Engineer: What surface does this antibody Fv cover?

Analyst: The end of a helix, the proline-rich loop after it and part of another helix, on the KH-like domain of the GTPase Der from Psychrobacter. All structures and binding effects here are computed predictions, not laboratory measurements.

Engineer: The target is: FKVSTNRLTQILEDAVAANPPPMSGGRRIKLRYAHLGGHNPPIIVIHGNQTGSLPKSYQRYLENEFRKVFNLEGTPLKVEFKLNT

The starting Fv is: VH: EVQLQESGPSLVKPSQTLSLTCSVTGDSVTSLAWSWIRKFPGNKLEYMGYIDSGGSTNYHPSLKSRISITRDTSKNQYYLQLNSVTTEDTATYYCARHSGDYWGQGTSVTVSS VL: DIVLTQSPATLSVTPGDSVSLSCRASQSVSNKLHWYQQKSHESPRLLIKYANELMSGIPSRFSGSGSGTDFTLSINSVETEDFGMYFCQQLGEDTRTFGGGTKLEIK

This is the structural model for those sequences.
Amino acid sequence: FKVSTNRLTQILEDAVAANPPPMSGGRRIKLRYAHLGGHNPPIIVIHGNQTGSLPKSYQRYLENEFRKVFNLEGTPLKVEFKLNT
Amino acid sequence: EVQLQESGPSLVKPSQTLSLTCSVTGDSVTSLAWSWIRKFPGNKLEYMGYIDSGGSTNYHPSLKSRISITRDTSKNQYYLQLNSVTTEDTATYYCARHSGDYWGQGTSVTVSS
Amino acid sequence: DIVLTQSPATLSVTPGDSVSLSCRASQSVSNKLHWYQQKSHESPRLLIKYANELMSGIPSRFSGSGSGTDFTLSINSVETEDFGMYFCQQLGEDTRTFGGGTKLEIK
């Protein structure tokens, strides 16, 4: 499983544009970029501000969007979030 | 196939509330964000606002004091309420998936006494 | 708000001509610019997302280019079903805006 940071970030941007993350603390949560963080299973790492405030339902939304694009039904995929403010 | 259909009155009096319904089939109103857009006479488009998958809303700043977007997940519908309408709110109103890939047919609303 | 200026306002052509429609943003939107077509009595139809990504089912005679503030929609060899309104939309900030449109009409 190989994919570029540019493609992962574009998939993230499409997902955010289709369904923006909610406000937290009066500010919109911003997700800045995504990269591959591991293999077997694939781990997608997403960086942004306020990532600790993302609702679990929105985290599941993002996981599902990546699974759809890569057609990984029945294959493990993990998404991890990091704060980089 | 995802389909959206607007419904509501075609005529509303000034100072009243415009209420529109968007019925969604082929997708869930909780899967993505869903928006309302209107087209004024003269072909100007305005993004009015949206409701996201979690039920939070975002509104165009010029409408923020008068607009409400809500949903009913059991009916798979979302709604527009626009308070205190004037003749300047006369437009064709569209519901759309926020990504812009699916639109309703549009409903014409005239605000007139 | 980011203002999108579309030019020309009207473009009169004969089927078979190739055309370019301009959209200019008041500030950079990177690649976050979509193109829509709206024919008479129809809803808007998304043609191109992110400046140059052609949507599924859109004929290959349509293409998009540009980034930052200057964007172009090109139609190679216009067909009769292509006449109508064309709008650009920016997603560079939370408040999305549309351009004023270009009407593509038969000469």

Numbering is sequential along each chain; residues without VH or VL are the target's. Predict the consequence of VH Asp52→Leu + Ser53→Gln in CDR-H2. VH Asp52 grazes Asn19, Pro20 and Pro22, while VH Ser53 hydrogen-bonds to Asn19.

Analyst: Probably much weaker engagement, with no reliable pose. Glutamine may be too long for the Asn19 contact, and leucine's side chain cannot hydrogen-bond.

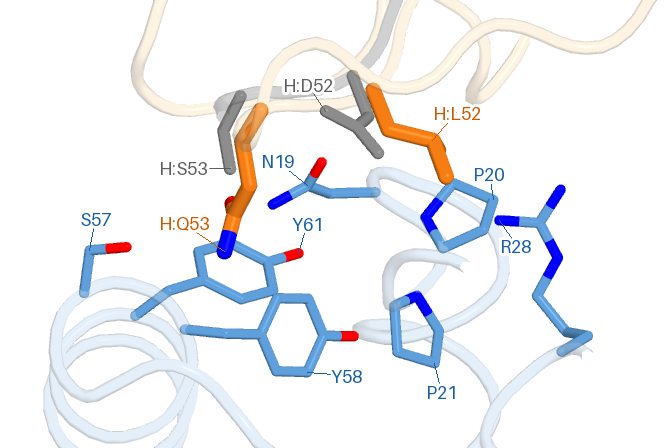
VH Asp52→Leu + Ser53→Gln on the earlier pose near Asn19 and Pro20, with old side chains gray, new ones orange and target residues blue. These views use one predicted model apiece and draw its polar contacts as dashes; only those that persist from model to model count as bonds in the text.

Engineer: Which way does VL Leu91→Phe + Arg96→Lys shift affinity? In CDR-L3, VL Leu91 brushes Ala17 and VL Arg96 hydrogen-bonds to its backbone.

Analyst: Sharply downward in the prediction, and the placement becomes uncertain. Lysine keeps the charge but may miss that bond, or phenylalanine may crowd the site.

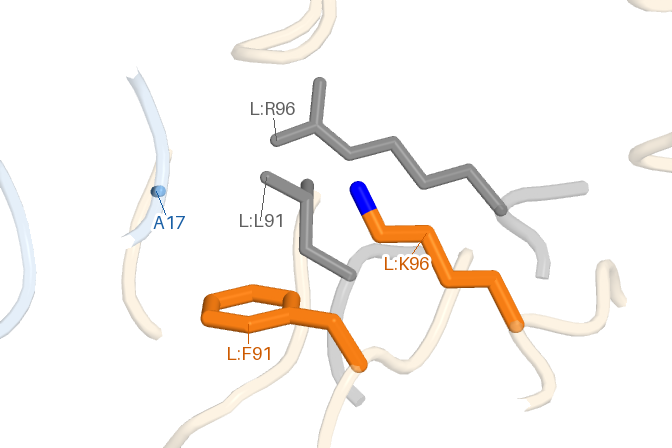
VL Leu91→Phe + Arg96→Lys beside Ala17.

Engineer: Is binding gained or reduced with VL Glu53→Tyr + Arg96→Trp? VL Glu53, in CDR-L2, sits near the like-charged Asp14, and VL Arg96 bonds to Ala17.

Analyst: Predicted binding is reduced. VL Tyr53 only skims Gln10 and VL Trp96 finds no lasting contact, though VL Glu93 now meets Lys30. Losing the Ala17 bond probably outweighs any relief from repulsion.

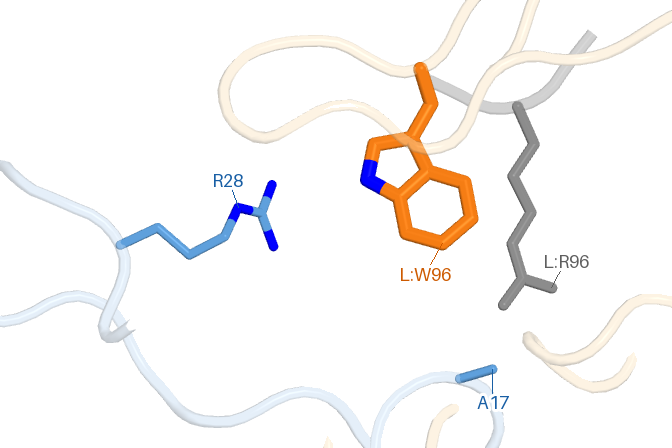
VL Arg96→Trp with Ala17 and Arg28.

Engineer: Consider VH Ser56→Asp + His98→Asn. VH Ser56, in CDR-H2, has no stable contact; VH His98, in CDR-H3, rests on Pro20. Does this raise, lower or preserve binding?

Analyst: It lowers predicted binding greatly, leaving no dependable pose. Rings stack well against proline, so losing histidine is a plausible cause, though the added charge could also matter.

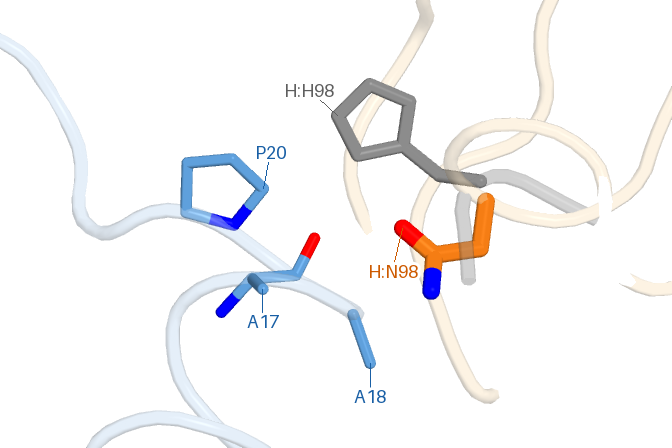
VH His98→Asn near Ala17, Ala18 and Pro20.

Engineer: Where does binding move with VH Asp52→Gln + Ser53→Asp? The old residues graze the loop and bond to Asn19, respectively.

Analyst: Upward, as modelled, making this the running best. VH Gln52 hydrogen-bonds to the Pro20 backbone and lies against Pro22, which VH Ser56 now also touches. VH Asp53 keeps the Asn19 bonds and adds packing, and VL Glu53 no longer sits close to Asp14. Glutamine's reach likely helps, but the mutations aren't separated.

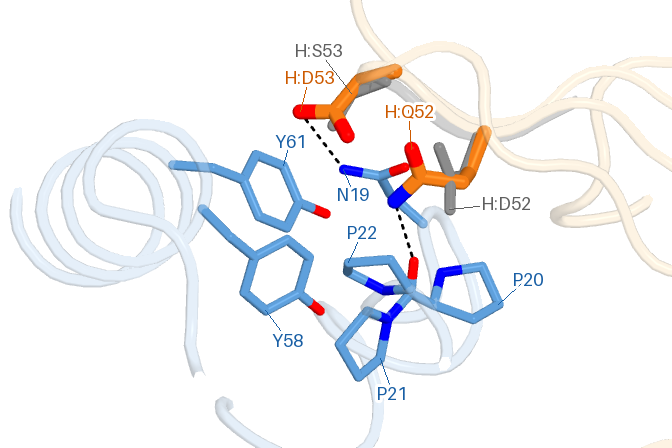
VH Asp52→Gln + Ser53→Asp along Asn19, Pro20 and Pro22.

Engineer: From that design, predict the consequence of VH Ser99→Thr + VL Tyr50→Gly. VH Ser99, in CDR-H3, touches Ala18; VL Tyr50, in CDR-L2, leans on Asp14 and hydrogen-bonds to it.

Analyst: Probably far weaker engagement. VH Thr99 still touches Ala18, but glycine holds nothing, the pose shifts and VH Ser56 leaves Pro22. The lost grip on Asp14 is the likelier cause.

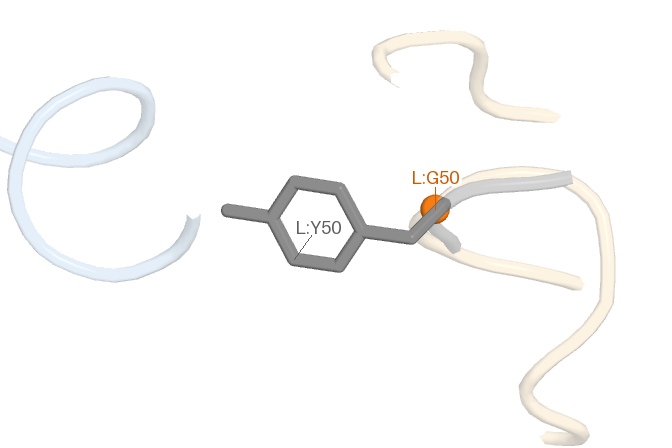
VL Tyr50→Gly, with the old binder laid onto the new pose.

Engineer: Which way does VH Leu32→Asn + Gln52→Met shift affinity? VH Leu32, in CDR-H1, now contacts Asn19 and Tyr61, and VH Gln52 holds Pro20 and Pro22.

Analyst: Affinity likely drops steeply, and no convincing complex emerges. Methionine cannot donate glutamine's hydrogen bond, and asparagine offers Tyr61 less nonpolar surface.

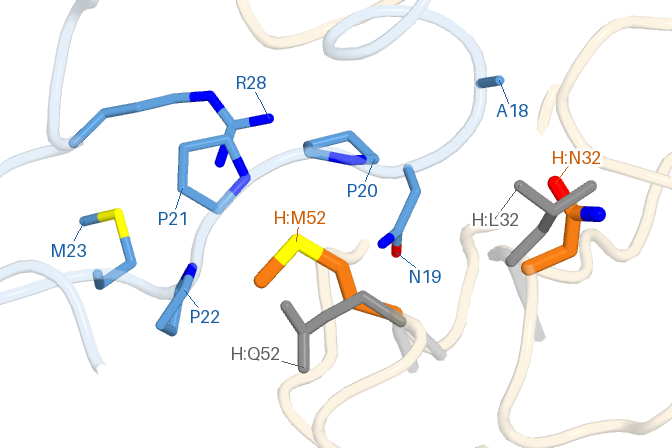
VH Leu32→Asn + Gln52→Met on the earlier pose near Asn19, Pro20 and Pro22.

Engineer: Is binding gained or reduced with VH Tyr50→Ile + Asp53→Lys? VH Tyr50, in CDR-H2, lies on Pro20 and here bonds to Arg28; VH Asp53 holds Asn19.

Analyst: Greatly reduced in the prediction, without a trustworthy pose. Isoleucine lacks the ring and hydroxyl, and lysine may be too long beside Asn19.

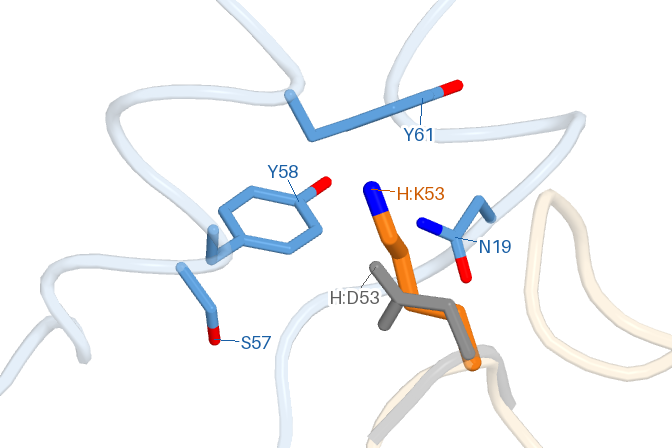
VH Asp53→Lys on the earlier pose near Asn19 and Tyr61.

Engineer: Consider VH Ser56→Lys + Ser99→His. These serines touch Pro22 and Ala18, respectively. What happens to binding?

Analyst: It is expected to fall a long way, and the docking is unresolved. Both close contacts receive larger side chains, so crowding is plausible.

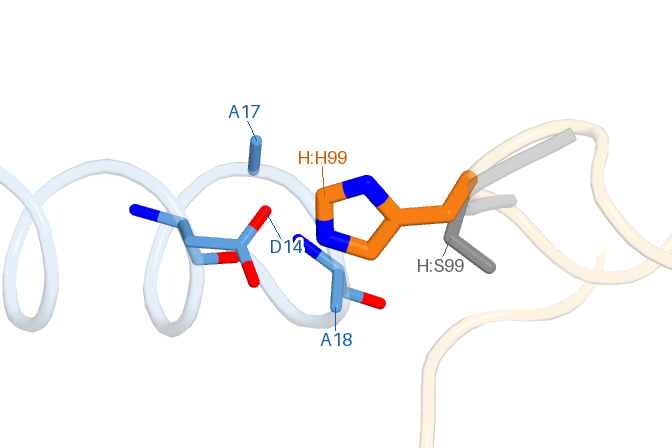
VH Ser99→His on the earlier pose near Asp14, Ala17 and Ala18.

Engineer: Where does binding move with VH Asp53→Gly + VL Asp94→Arg? VH Asp53 bonds to Asn19, and VL Asp94, in CDR-L3, forms a salt bridge with Arg28.

Analyst: Far downward, as computed. Neither new residue keeps a contact, and the pose moves. VH Ala33 loses its backbone bond to Ala18, VH Ser56 leaves Pro22, and VL Tyr50 loses its Asp14 bond. Arginine probably repels Arg28, while glycine may loosen CDR-H2.

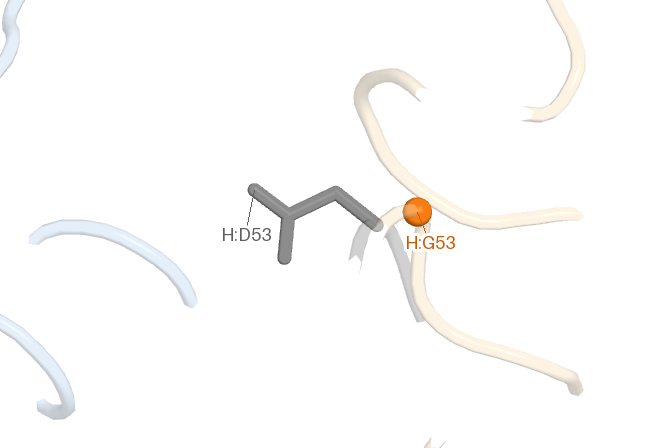
VH Asp53→Gly, with the old binder laid onto the new pose.

Engineer: Predict the consequence of VH Tyr50→Leu + Ser99→Asp. VH Tyr50 contacts Pro20 and Arg28; VH Ser99 contacts Ala18.

Analyst: Probably much weaker engagement, with no settled pose. The ring over Pro20 is gone again, and burying a charge against alanine may be costly.

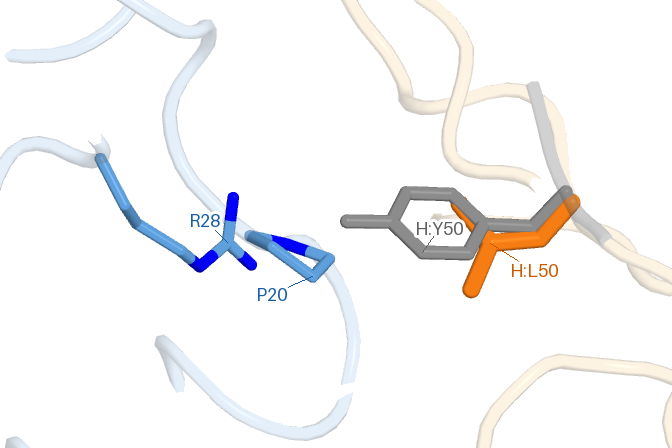
VH Tyr50→Leu on the earlier pose near Pro20 and Arg28.

Engineer: Which way does VH Leu32→Tyr + Asp53→Ser shift affinity? VH Leu32 touches Asn19 and Tyr61, and VH Asp53 bonds to Asn19.

Analyst: Predicted affinity rises, and this step becomes the running best. VH Tyr32 nestles against Ala18, Tyr61 and Glu65, hydrogen-bonding to Glu65 and Lys68. The restored serine keeps the Asn19 bonds. The gain plausibly comes from tyrosine reaching further along the second helix.

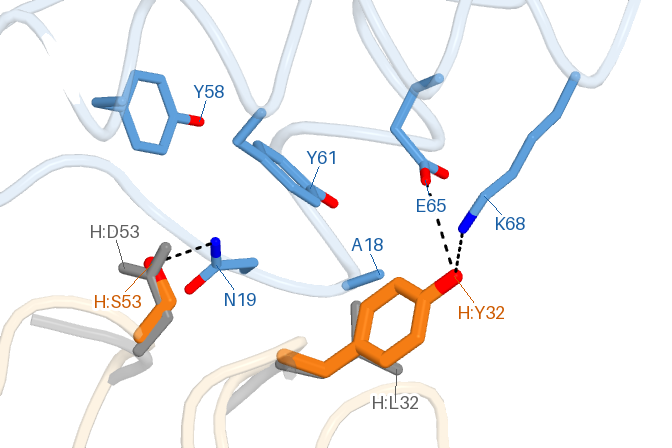
VH Leu32→Tyr + Asp53→Ser with Asn19, Tyr61, Glu65 and Lys68.

Engineer: On that design, is binding gained or reduced with VH Ser53→Leu + VL Asp94→Glu? VH Ser53 bonds to Asn19, and VL Asp94 pairs with Arg28.

Analyst: Heavily reduced in the prediction, with no credible placement. Leucine brings bulk without a polar group to Asn19. Glutamate keeps the charge, but its extra length may not fit.

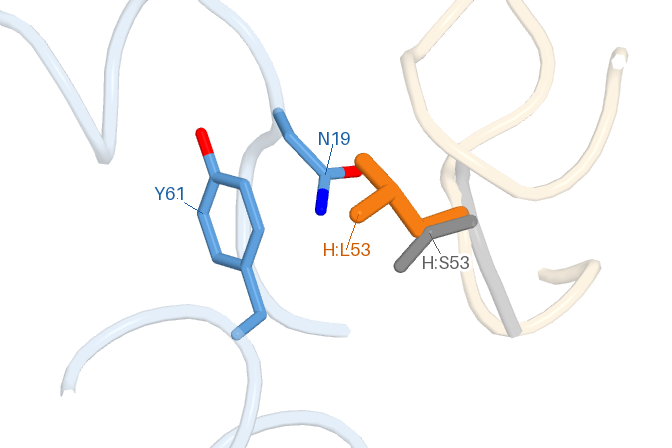
VH Ser53→Leu on the earlier pose near Asn19 and Tyr61.

Engineer: Consider VH Ser31→Tyr + VL Tyr50→Arg. VH Ser31, in CDR-H1, hardly reaches Asn19 and Tyr61; VL Tyr50 bonds to Asp14. Does this raise, lower or preserve binding?

Analyst: It raises predicted binding and becomes the running best. VH Tyr31 makes a backbone bond to Asn19, lies against Tyr61 and Glu65, and takes over the Glu65 hydrogen bond from VH Tyr32. VL Arg50 forms a salt bridge with Asp14. Broader packing and charge pairing could both contribute.

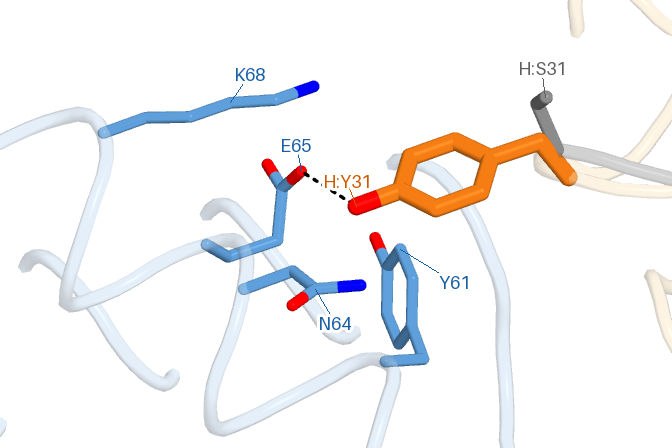
VH Ser31→Tyr beside Tyr61, Glu65 and Lys68.

Engineer: From there, where does binding move with VH Tyr50→Leu + VL Arg50→Ser? VH Tyr50 covers Pro20, and VL Arg50 pairs with Asp14.

Analyst: Steeply downward, as modelled, and the pose is undetermined. Leucine gives up the ring, and serine is uncharged and probably too short to reach Asp14.

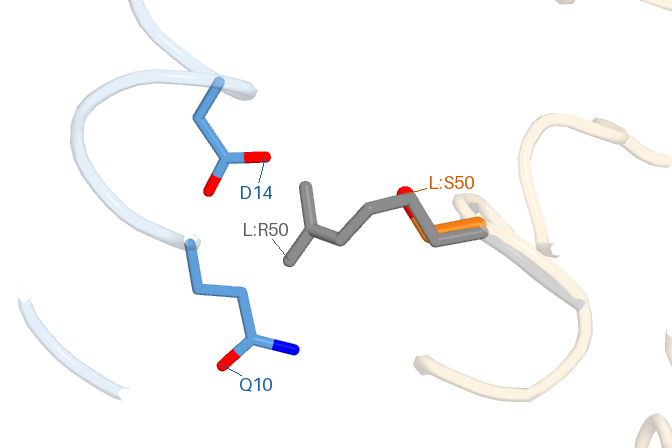
VL Arg50→Ser on the earlier pose near Gln10 and Asp14.

Engineer: Which design is best overall?

Analyst: The one carrying VH Ser31→Tyr + Leu32→Tyr + Asp52→Gln + VL Tyr50→Arg. It is predicted to bind far better than the start, with a confidently modelled interface.

Its sequence is: VH: EVQLQESGPSLVKPSQTLSLTCSVTGDSVTYYAWSWIRKFPGNKLEYMGYIQSGGSTNYHPSLKSRISITRDTSKNQYYLQLNSVTTEDTATYYCARHSGDYWGQGTSVTVSS VL: DIVLTQSPATLSVTPGDSVSLSCRASQSVSNKLHWYQQKSHESPRLLIKRANELMSGIPSRFSGSGSGTDFTLSINSVETEDFGMYFCQQLGEDTRTFGGGTKLEIK

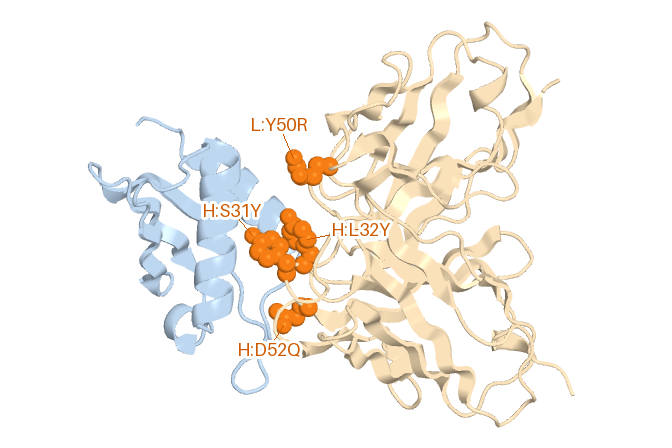
The final complex, target pale blue and binder pale orange, with side chains that differ from the start as orange spheres.

Engineer: What does this target want from a binder?

Analyst: Along the loop, the predictions favor rings against Pro20 from VH Tyr50 and His98, a hydrogen bond to its backbone from VH Gln52, and a small polar VH 53, serine or aspartate, for Asn19. Serines at VH 56 and 99 suit Pro22 and Ala18, and VH Ala33 pairs with the Ala18 backbone. Tyrosines at VH 31 and 32 cover Tyr61 and bond to Glu65 and Lys68. In VL, Arg50 complements Asp14, Asp94 complements Arg28, and Arg96 holds the Ala17 backbone.

The predictions disfavor aliphatic residues at VH 50 or 52, long side chains or glycine at VH 53, bulk or charge at VH 56 and 99, tiny residues at VL 50, and replacing VL Asp94 or Arg96. Every step pairs two mutations, so these single-position preferences remain inferences.